# Shaping a minibinder against a Rothia HipA family toxin

The starting design was a 65-residue minibinder, modelled with its first helix and the edge of its sheet against a type II toxin-antitoxin system HipA family toxin from Rothia.

Target sequence, possibly a single domain: MCRSGILIRRFDRYIDEHGIVHRLAAEDACQLSNRYPSDKYLLTAEQCSEALLTQVFSPRIAAPEVFRQFVYAWLTGNGDLHAKNLSIVENRKGQYELSPIYDIPSTAPYGDKSMALLLSGKKDGLSRRRFLTFAHNIGVSSRVAEHVLEEVLTGTEHLAEQAREELPFDSHRMKELLKVLKNRRRSLL

Starting binder: GNLDVIIEGGLQFSMEEYEKLEPLFDKYEKRMDRVDIFEEDGDLIAIFYPYDGSKEKIVTIRVKR

This is the structural model for those sequences.
Amino acid sequence: MCRSGILIRRFDRYIDEHGIVHRLAAEDACQLSNRYPSDKYLLTAEQCSEALLTQVFSPRIAAPEVFRQFVYAWLTGNGDLHAKNLSIVENRKGQYELSPIYDIPSTAPYGDKSMALLLSGKKDGLSRRRFLTFAHNIGVSSRVAEHVLEEVLTGTEHLAEQAREELPFDSHRMKELLKVLKNRRRSLL
Amino acid sequence: GNLDVIIEGGLQFSMEEYEKLEPLFDKYEKRMDRVDIFEEDGDLIAIFYPYDGSKEKIVTIRVKR
Repeated sequence: MCRSGILIRRFDRYIDEHGIVHRLAAEDACQLSNRYPSDKYLLTAEQCSEALLTQVFSPRIAAPEVFRQFVYAWLTGNGDLHAKNLSIVENRKGQYELSPIYDIPSTAPYGDKSMALLLSGKKDGLSRRRFLTFAHNIGVSSRVAEHVLEEVLTGTEHLAEQAREELPFDSHRMKELLKVLKNRRRSLL
Repeated sequence: GNLDVIIEGGLQFSMEEYEKLEPLFDKYEKRMDRVDIFEEDGDLIAIFYPYDGSKEKIVTIRVKR
């Protein structure tokens, strides 16, 4: 039995020009995969991506963005990108699009040693080749994936410097964080 | 076809823009191998490139935002 749980509560809101609050339906990859929230780590990156991309109006536009989120999570040391963090939102015409991702940490690296989800069969030690294989598996061509990789590498090229200047970490924690960032960046070059 | 869609980083689209773009992708996907999408002067510019690299077959479409 397929359970369809379109959630229309508090995920996204906007206030119109008259001050009226409007709500939009939202579903995350756990809901789309008919999984309980406690199972948010049981899906692979590929399974989460497929759950989202089969529901969106424009998978050609959404798939590169889903890919970009996983690349960004790797390069920033974010070990908590899971099925509950990736969602779609219903628009005013009853169609679904990938939810705007405003929680991409602009400068707050996490330093986690592994990804939350398996990506091309691994949670750590990811390479450029493994990301390109992942991209292929979710419908993103090598040319598009390489473009996205270069955009994220460029956009994060000063991340280590920003972290050193802005984060209130002691020297040990900072050294460990910078080591993760350096190694992960090198793995995608 | 397998039209590669390359979008300038940071662009987000309204639903109206999605509805204008998807038919263009459908129209060109069999004869164009990629489309580059970026913003210029407040509009979206979609440049479709043919498989054979021919410059005279490039199609540029301006989509009003």

The binder's first helix ran from the target's Asn91, Lys93 and Glu97, past Phe57, Ser58 and Ile61, to Arg60, which paired with binder Glu22, Asp26 and Glu29. The binder's first strand reached a target helix carrying Arg143, Val144 and His147, and its second strand also met Arg143.

All structures and effects here come from computational prediction, and none was confirmed by experiment. Each design was made from, and compared with, the working design, meaning the best one so far.

## The second strand, the loop and the helix face

Arg34Glu gave a predicted loss. Binder Arg34, on the second strand, had rested against the target's Arg143 despite their like charges. Glutamate replaced that contact with a salt bridge, which looks attractive on paper, but charge pairing alone evidently did not decide this position.

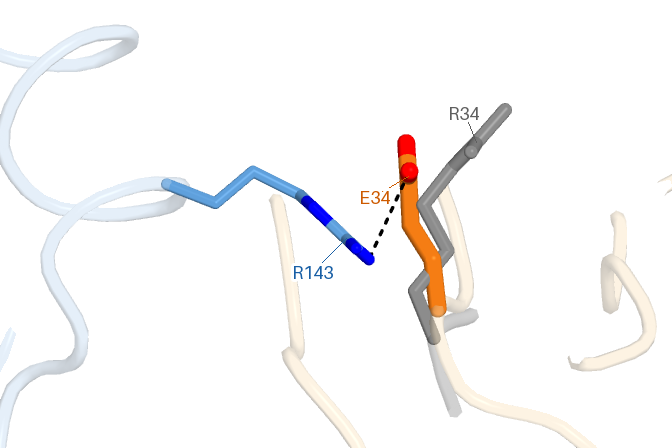
Arg34Glu beside target Arg143, with the old side chain gray, the new one orange and target residues blue. The close-ups each come from a single predicted structure, whose polar contacts are dashed; a bond that most other predictions lack is treated as absent in the text.

Gln12Asn left the modelled interaction about the same. Neither amide made steady contact with the target from this loop position, so shortening the side chain probably had little to disturb.

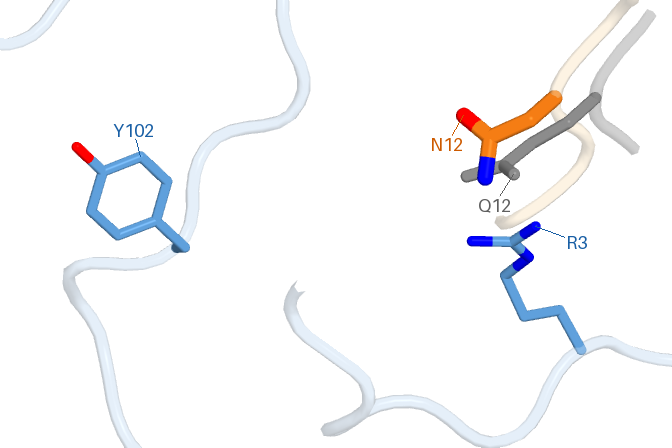
Gln12Asn, shown with target Arg3 and Tyr102.

Tyr18Phe/Leu21Glu brought a large predicted loss, and the binder could no longer be placed reliably. On the binder's helix, Tyr18 had lain against the target's Phe57, Ser58, Ile61 and Glu97, while Leu21 only grazed Ile61. Removing a hydroxyl or putting a charge near a hydrophobic patch could each be costly, and this pair cannot separate them.

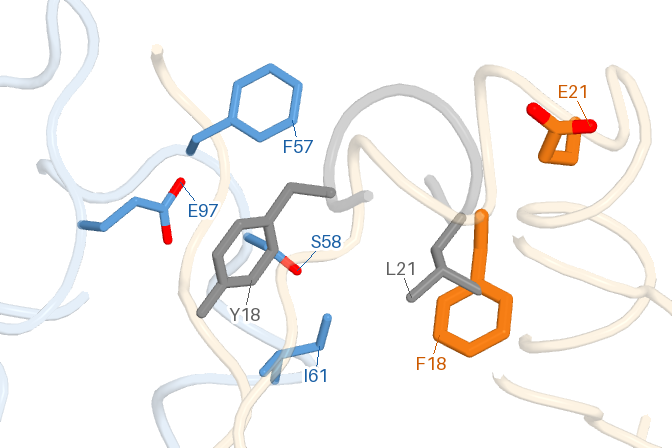
Tyr18Phe/Leu21Glu laid onto the earlier pose, with target Phe57, Ser58, Ile61 and Glu97.

With Arg34Asp, the modelled interaction got weaker. Aspartate both touched the target's Arg143 and formed a salt bridge with it, but neighbouring binder Asp33 lost its backbone hydrogen bond to that arginine. Since binder Asp4 and Asp33 already paired with Arg143, another acid, of either length, may have had little to add.

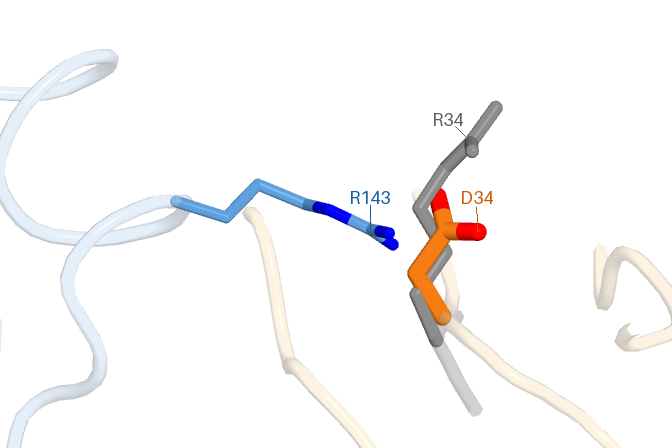
Arg34Asp next to target Arg143.

Glu8Lys made no real difference to the prediction. In the binder's loop, Glu8 had only brushed the target's Glu151. Lysine lay against target His147 instead, and binder Ile7 gained a backbone hydrogen bond to that histidine, but these additions were not enough to displace the starting design.

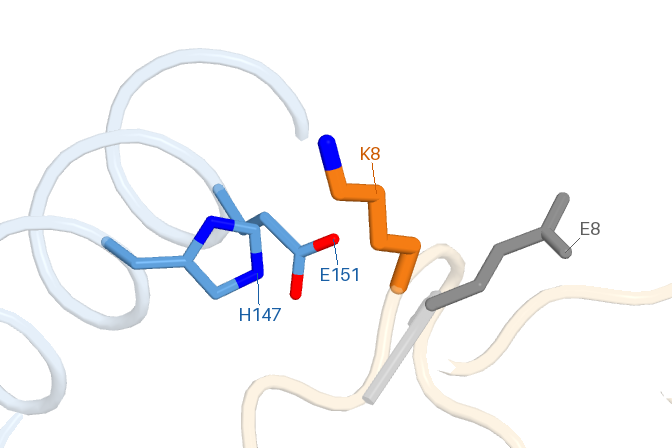
Glu8Lys with target His147 and Glu151.

## Around the target's Arg60 and Arg143

For Leu21His/Glu29Phe, the modelled interaction became much weaker, with no dependable binding arrangement. Phenylalanine could not reproduce the salt bridge from binder Glu29 to the target's Arg60, and histidine put a polar ring at the edge of target Ile61. Either might have contributed.

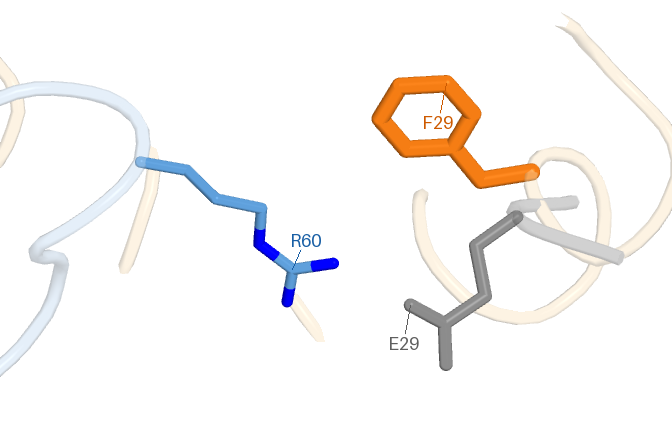
Glu29Phe laid onto the earlier pose, beside target Arg60.

Val5Ala/Leu21Val came out roughly level in the prediction. Alanine on the first strand still touched the target's Arg60, while Val21 lost leucine's faint contact with Ile61. Binder Glu22 and Asp26 lost their salt bridges to Arg60, but binder Ile6 and Met15 picked up target Val144 and Lys93, respectively, perhaps compensating.

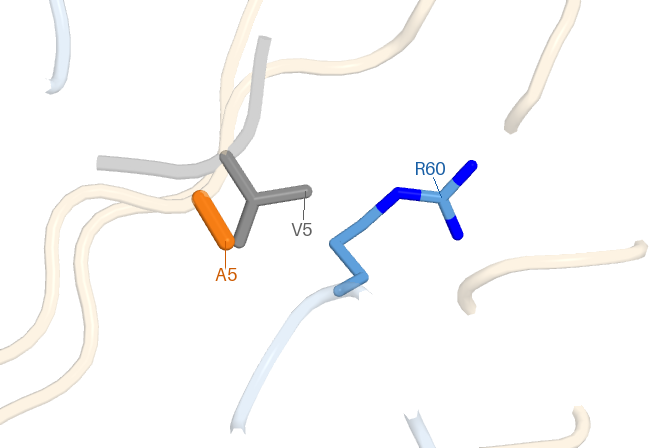
Val5Ala against target Arg60.

Asp4Glu/Met15Asp produced a large predicted loss and left the binder's position uncertain. Binder Asp4 had hydrogen-bonded to the target's Ser141, touched Val144 and formed a salt bridge with Arg143. Glutamate kept the charge but changed its reach. On the helix, a short acid replaced the methionine lying against target Asn91 and Glu97, so both ends of the interface changed at once.

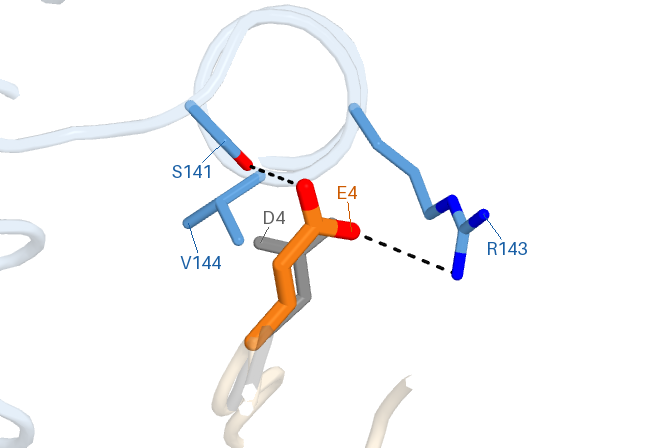
Asp4Glu with target Ser141, Arg143 and Val144.

A large predicted loss followed Asp4Met/Phe25Ile, again without a trustworthy placement. Methionine lacked the carboxylate that had engaged the target's Ser141 and Arg143. Isoleucine removed the helix's aromatic ring from target Arg60 and Ile61. Both were plausible causes.

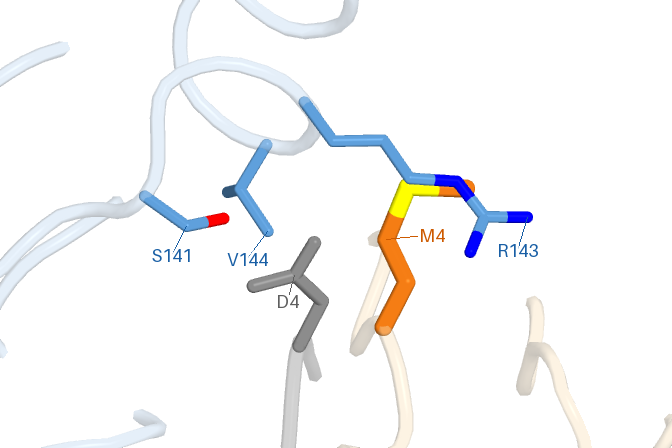
Asp4Met among target Ser141, Arg143 and Val144.

## Along the helix and the first strand

Glu19Phe weakened the modelled interaction. Binder Glu19 had formed a salt bridge with the target's Lys93. The ring spread across target Phe57, Asn91, Lys93 and Gln95 but could not pair with the charge. Farther away, binder Val5 lost target Arg60 and binder Asp33 lost its backbone hydrogen bond to Arg143. Broader contact apparently did not repay those losses.

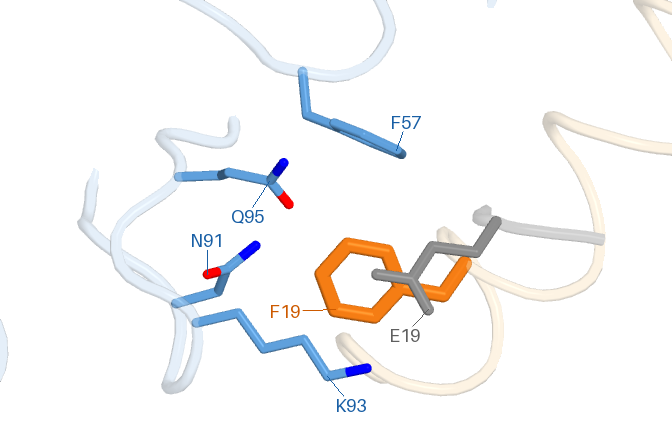
Glu19Phe with target Phe57, Asn91, Lys93 and Gln95.

Ile6Tyr/Tyr18Arg was neither a predicted gain nor a loss. Tyr6 kept the strand's contacts with the target's Arg143 and His147, adding Val144 and a hydrogen bond to Arg143. Arg18 formed a salt bridge with target Glu97 and kept Ile61, but let go of Phe57 and Ser58. Binder Glu22 also lost its hydrogen bond to Ser58, and binder Val5 its contact with Arg60, so the changes may have cancelled.

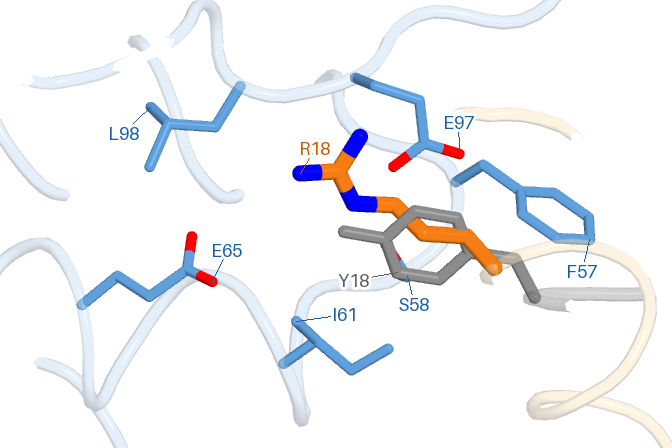
Tyr18Arg with target Phe57, Ser58, Ile61, Glu65, Glu97 and Leu98.

The modelled interaction held steady with Ile7Met/Glu29Gln. Met7 stayed against the target's Ile61 and made a backbone hydrogen bond to His147, while binder Met15 reached target Phe57. Gln29 retained only a glancing contact with target Arg60, so that salt bridge was dispensable, at least in this combination.

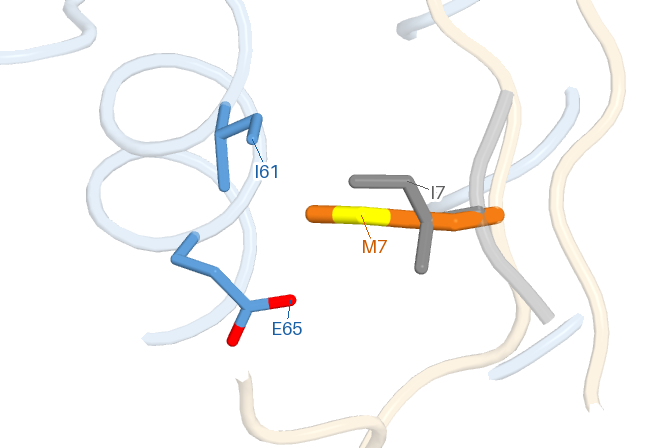
Ile7Met near target Ile61 and Glu65.

Glu19Asp had no appreciable predicted effect. The shorter acid no longer rested along the target's Lys93 but kept the salt bridge. Taken with the phenylalanine result, this suggests that charge mattered more here than contact area.

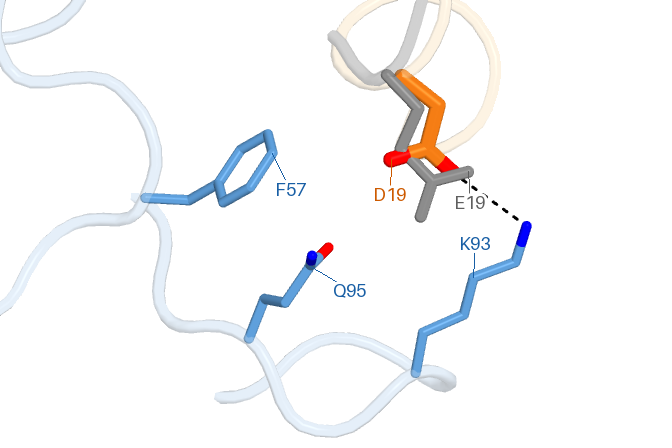
Glu19Asp with target Phe57, Lys93 and Gln95.

With Asp4Gln/Ile7Phe, the modelled interaction weakened sharply and the binder had no reliable placement. Glutamine removed the charge facing the target's Arg143, and phenylalanine added bulk beside target Ile61. Every replacement of binder Asp4 had now accompanied a large loss, which casts suspicion on that position, although each came with a second mutation.

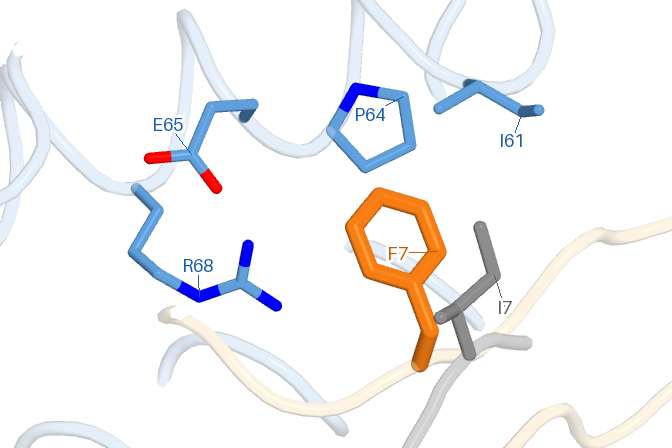
Ile7Phe with target Ile61, Pro64, Glu65 and Arg68.

## Around the target's Glu97 and Ile61

Met15Glu gave a predicted gain and became the working design. Methionine had touched the target's Asn91 and Glu97, whereas glutamate lay against Asn91 and Lys93. Binder Glu19 also gained a hydrogen bond to target Gln95. A better fit to this polar patch may have outweighed the like charge of nearby Glu97.

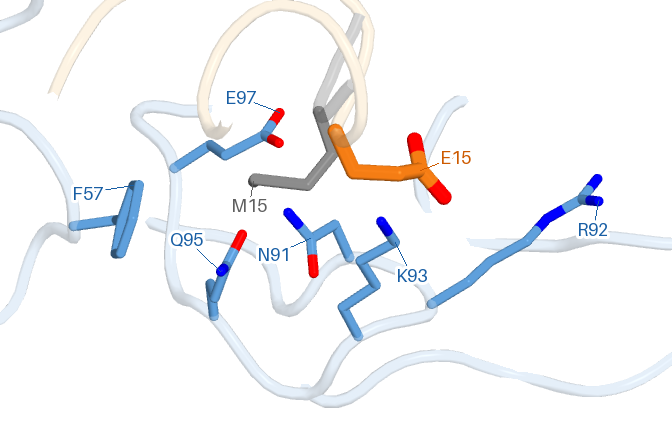
Met15Glu with target Phe57, Asn91, Arg92, Lys93, Gln95 and Glu97.

Adding Tyr18Lys made the modelled interaction stronger, and it was carried forward alongside Glu15. Lysine kept tyrosine's contacts with the target's Phe57 and Ile61 while forming a salt bridge with Glu97. Binder Ile7 also gained a backbone hydrogen bond to target His147. Lysine's hydrocarbon stem and charged tip seem suited to a hydrophobic patch bordered by an acid. Arginine had made the same bridge but lost Phe57, though in a different background.

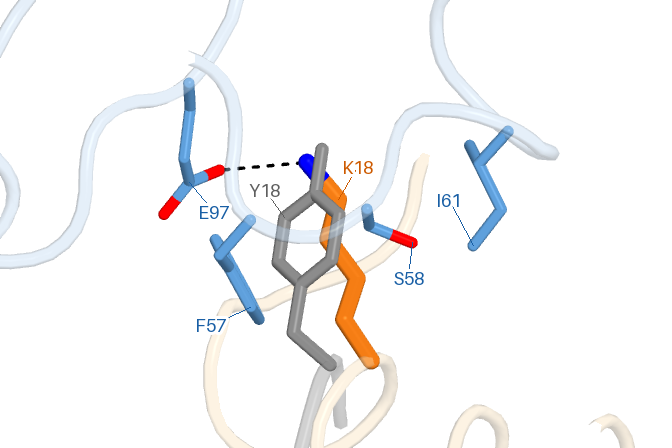
Tyr18Lys with target Phe57, Ser58, Ile61 and Glu97.

Ile7Trp/Glu15Met yielded a predicted gain and became the working design. Tryptophan kept the contact with the target's Ile61 and the backbone hydrogen bond to His147, and extended onto Pro64 and Glu65. Restoring methionine gave up a hydrogen bond that Glu15 had been making to target Asn91, but removed the like charge beside Glu97. Binder Glu19 gained contact with target Phe57, while binder Asp33 lost its backbone hydrogen bond to Arg143. The ring's wider coverage is an appealing explanation, but neither mutation was tested alone.

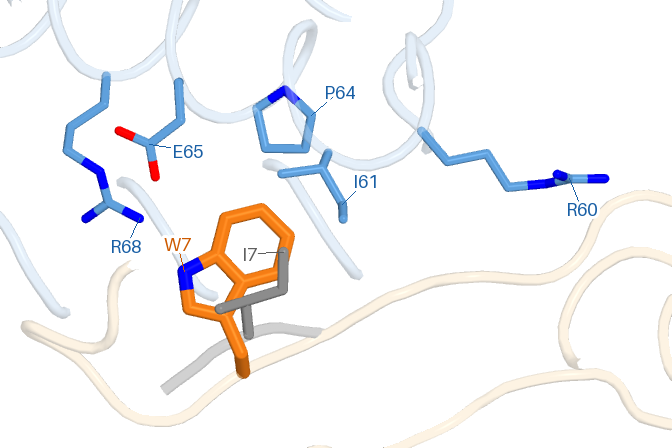
Ile7Trp with target Arg60, Ile61, Pro64, Glu65 and Arg68.

Val5Pro/Asp26Glu caused a large predicted loss and was not kept. Pro5 still touched the target's Arg60, but Glu26 lost aspartate's salt bridge to it and made no steady target contact. That bridge had disappeared once before without a net penalty, so proline, which lacks a backbone NH and can distort a strand, is also a suspect.

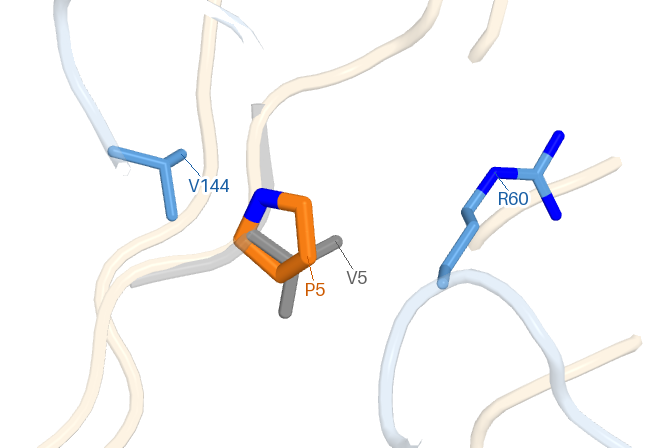
Val5Pro with target Arg60 and Val144.

## The assembled interface

The best design overall was Ile7Trp/Tyr18Lys, with position 15 back at methionine. It showed a large predicted gain over the start, and its interface was modelled with confidence.

Final binder: GNLDVIWEGGLQFSMEEKEKLEPLFDKYEKRMDRVDIFEEDGDLIAIFYPYDGSKEKIVTIRVKR

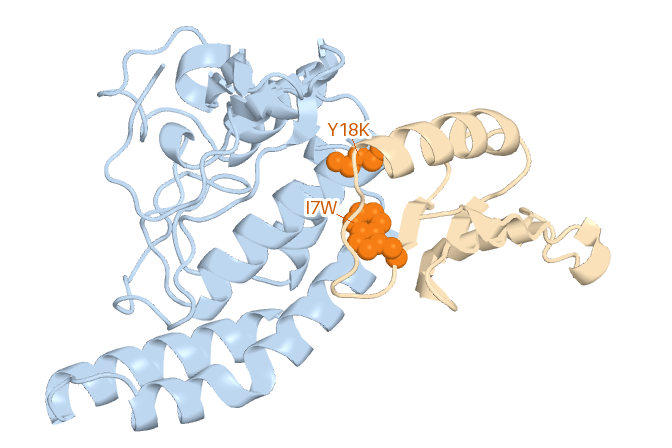
The final complex, with the target pale blue, the binder pale orange and the Ile7Trp/Tyr18Lys side chains as orange spheres.

## What the target wants from a binder

The predictions favor covering the target's hydrophobic patch at Phe57, Ile61 and Pro64 while pairing with the charges around it. Binder Trp7, Phe13 and Phe25 covered Ile61, with tryptophan also reaching Pro64. Position 18 did best as lysine, which lay across the patch and paired with target Glu97. Position 15 accommodated methionine or glutamate, depending on its surroundings.

They also favor an acid of either length at binder position 19 for target Lys93 and, less directly, keeping Asp4 for target Ser141 and Arg143. Binder Glu22, Asp26 and Glu29 met target Arg60, although individual salt bridges there could be traded away. Binder Ile6 and the backbone at positions 7 and 9 held the target helix bearing His147 and Glu151, while the substitutions tried at loop positions 8 and 12 mattered little.

The clearest things to avoid were an acid at binder position 34 and phenylalanine at 19. Replacing Asp4 or Phe25, putting a polar residue at 21 and placing proline at 5 all accompanied large predicted losses, but only in double mutants, so those warnings are less certain.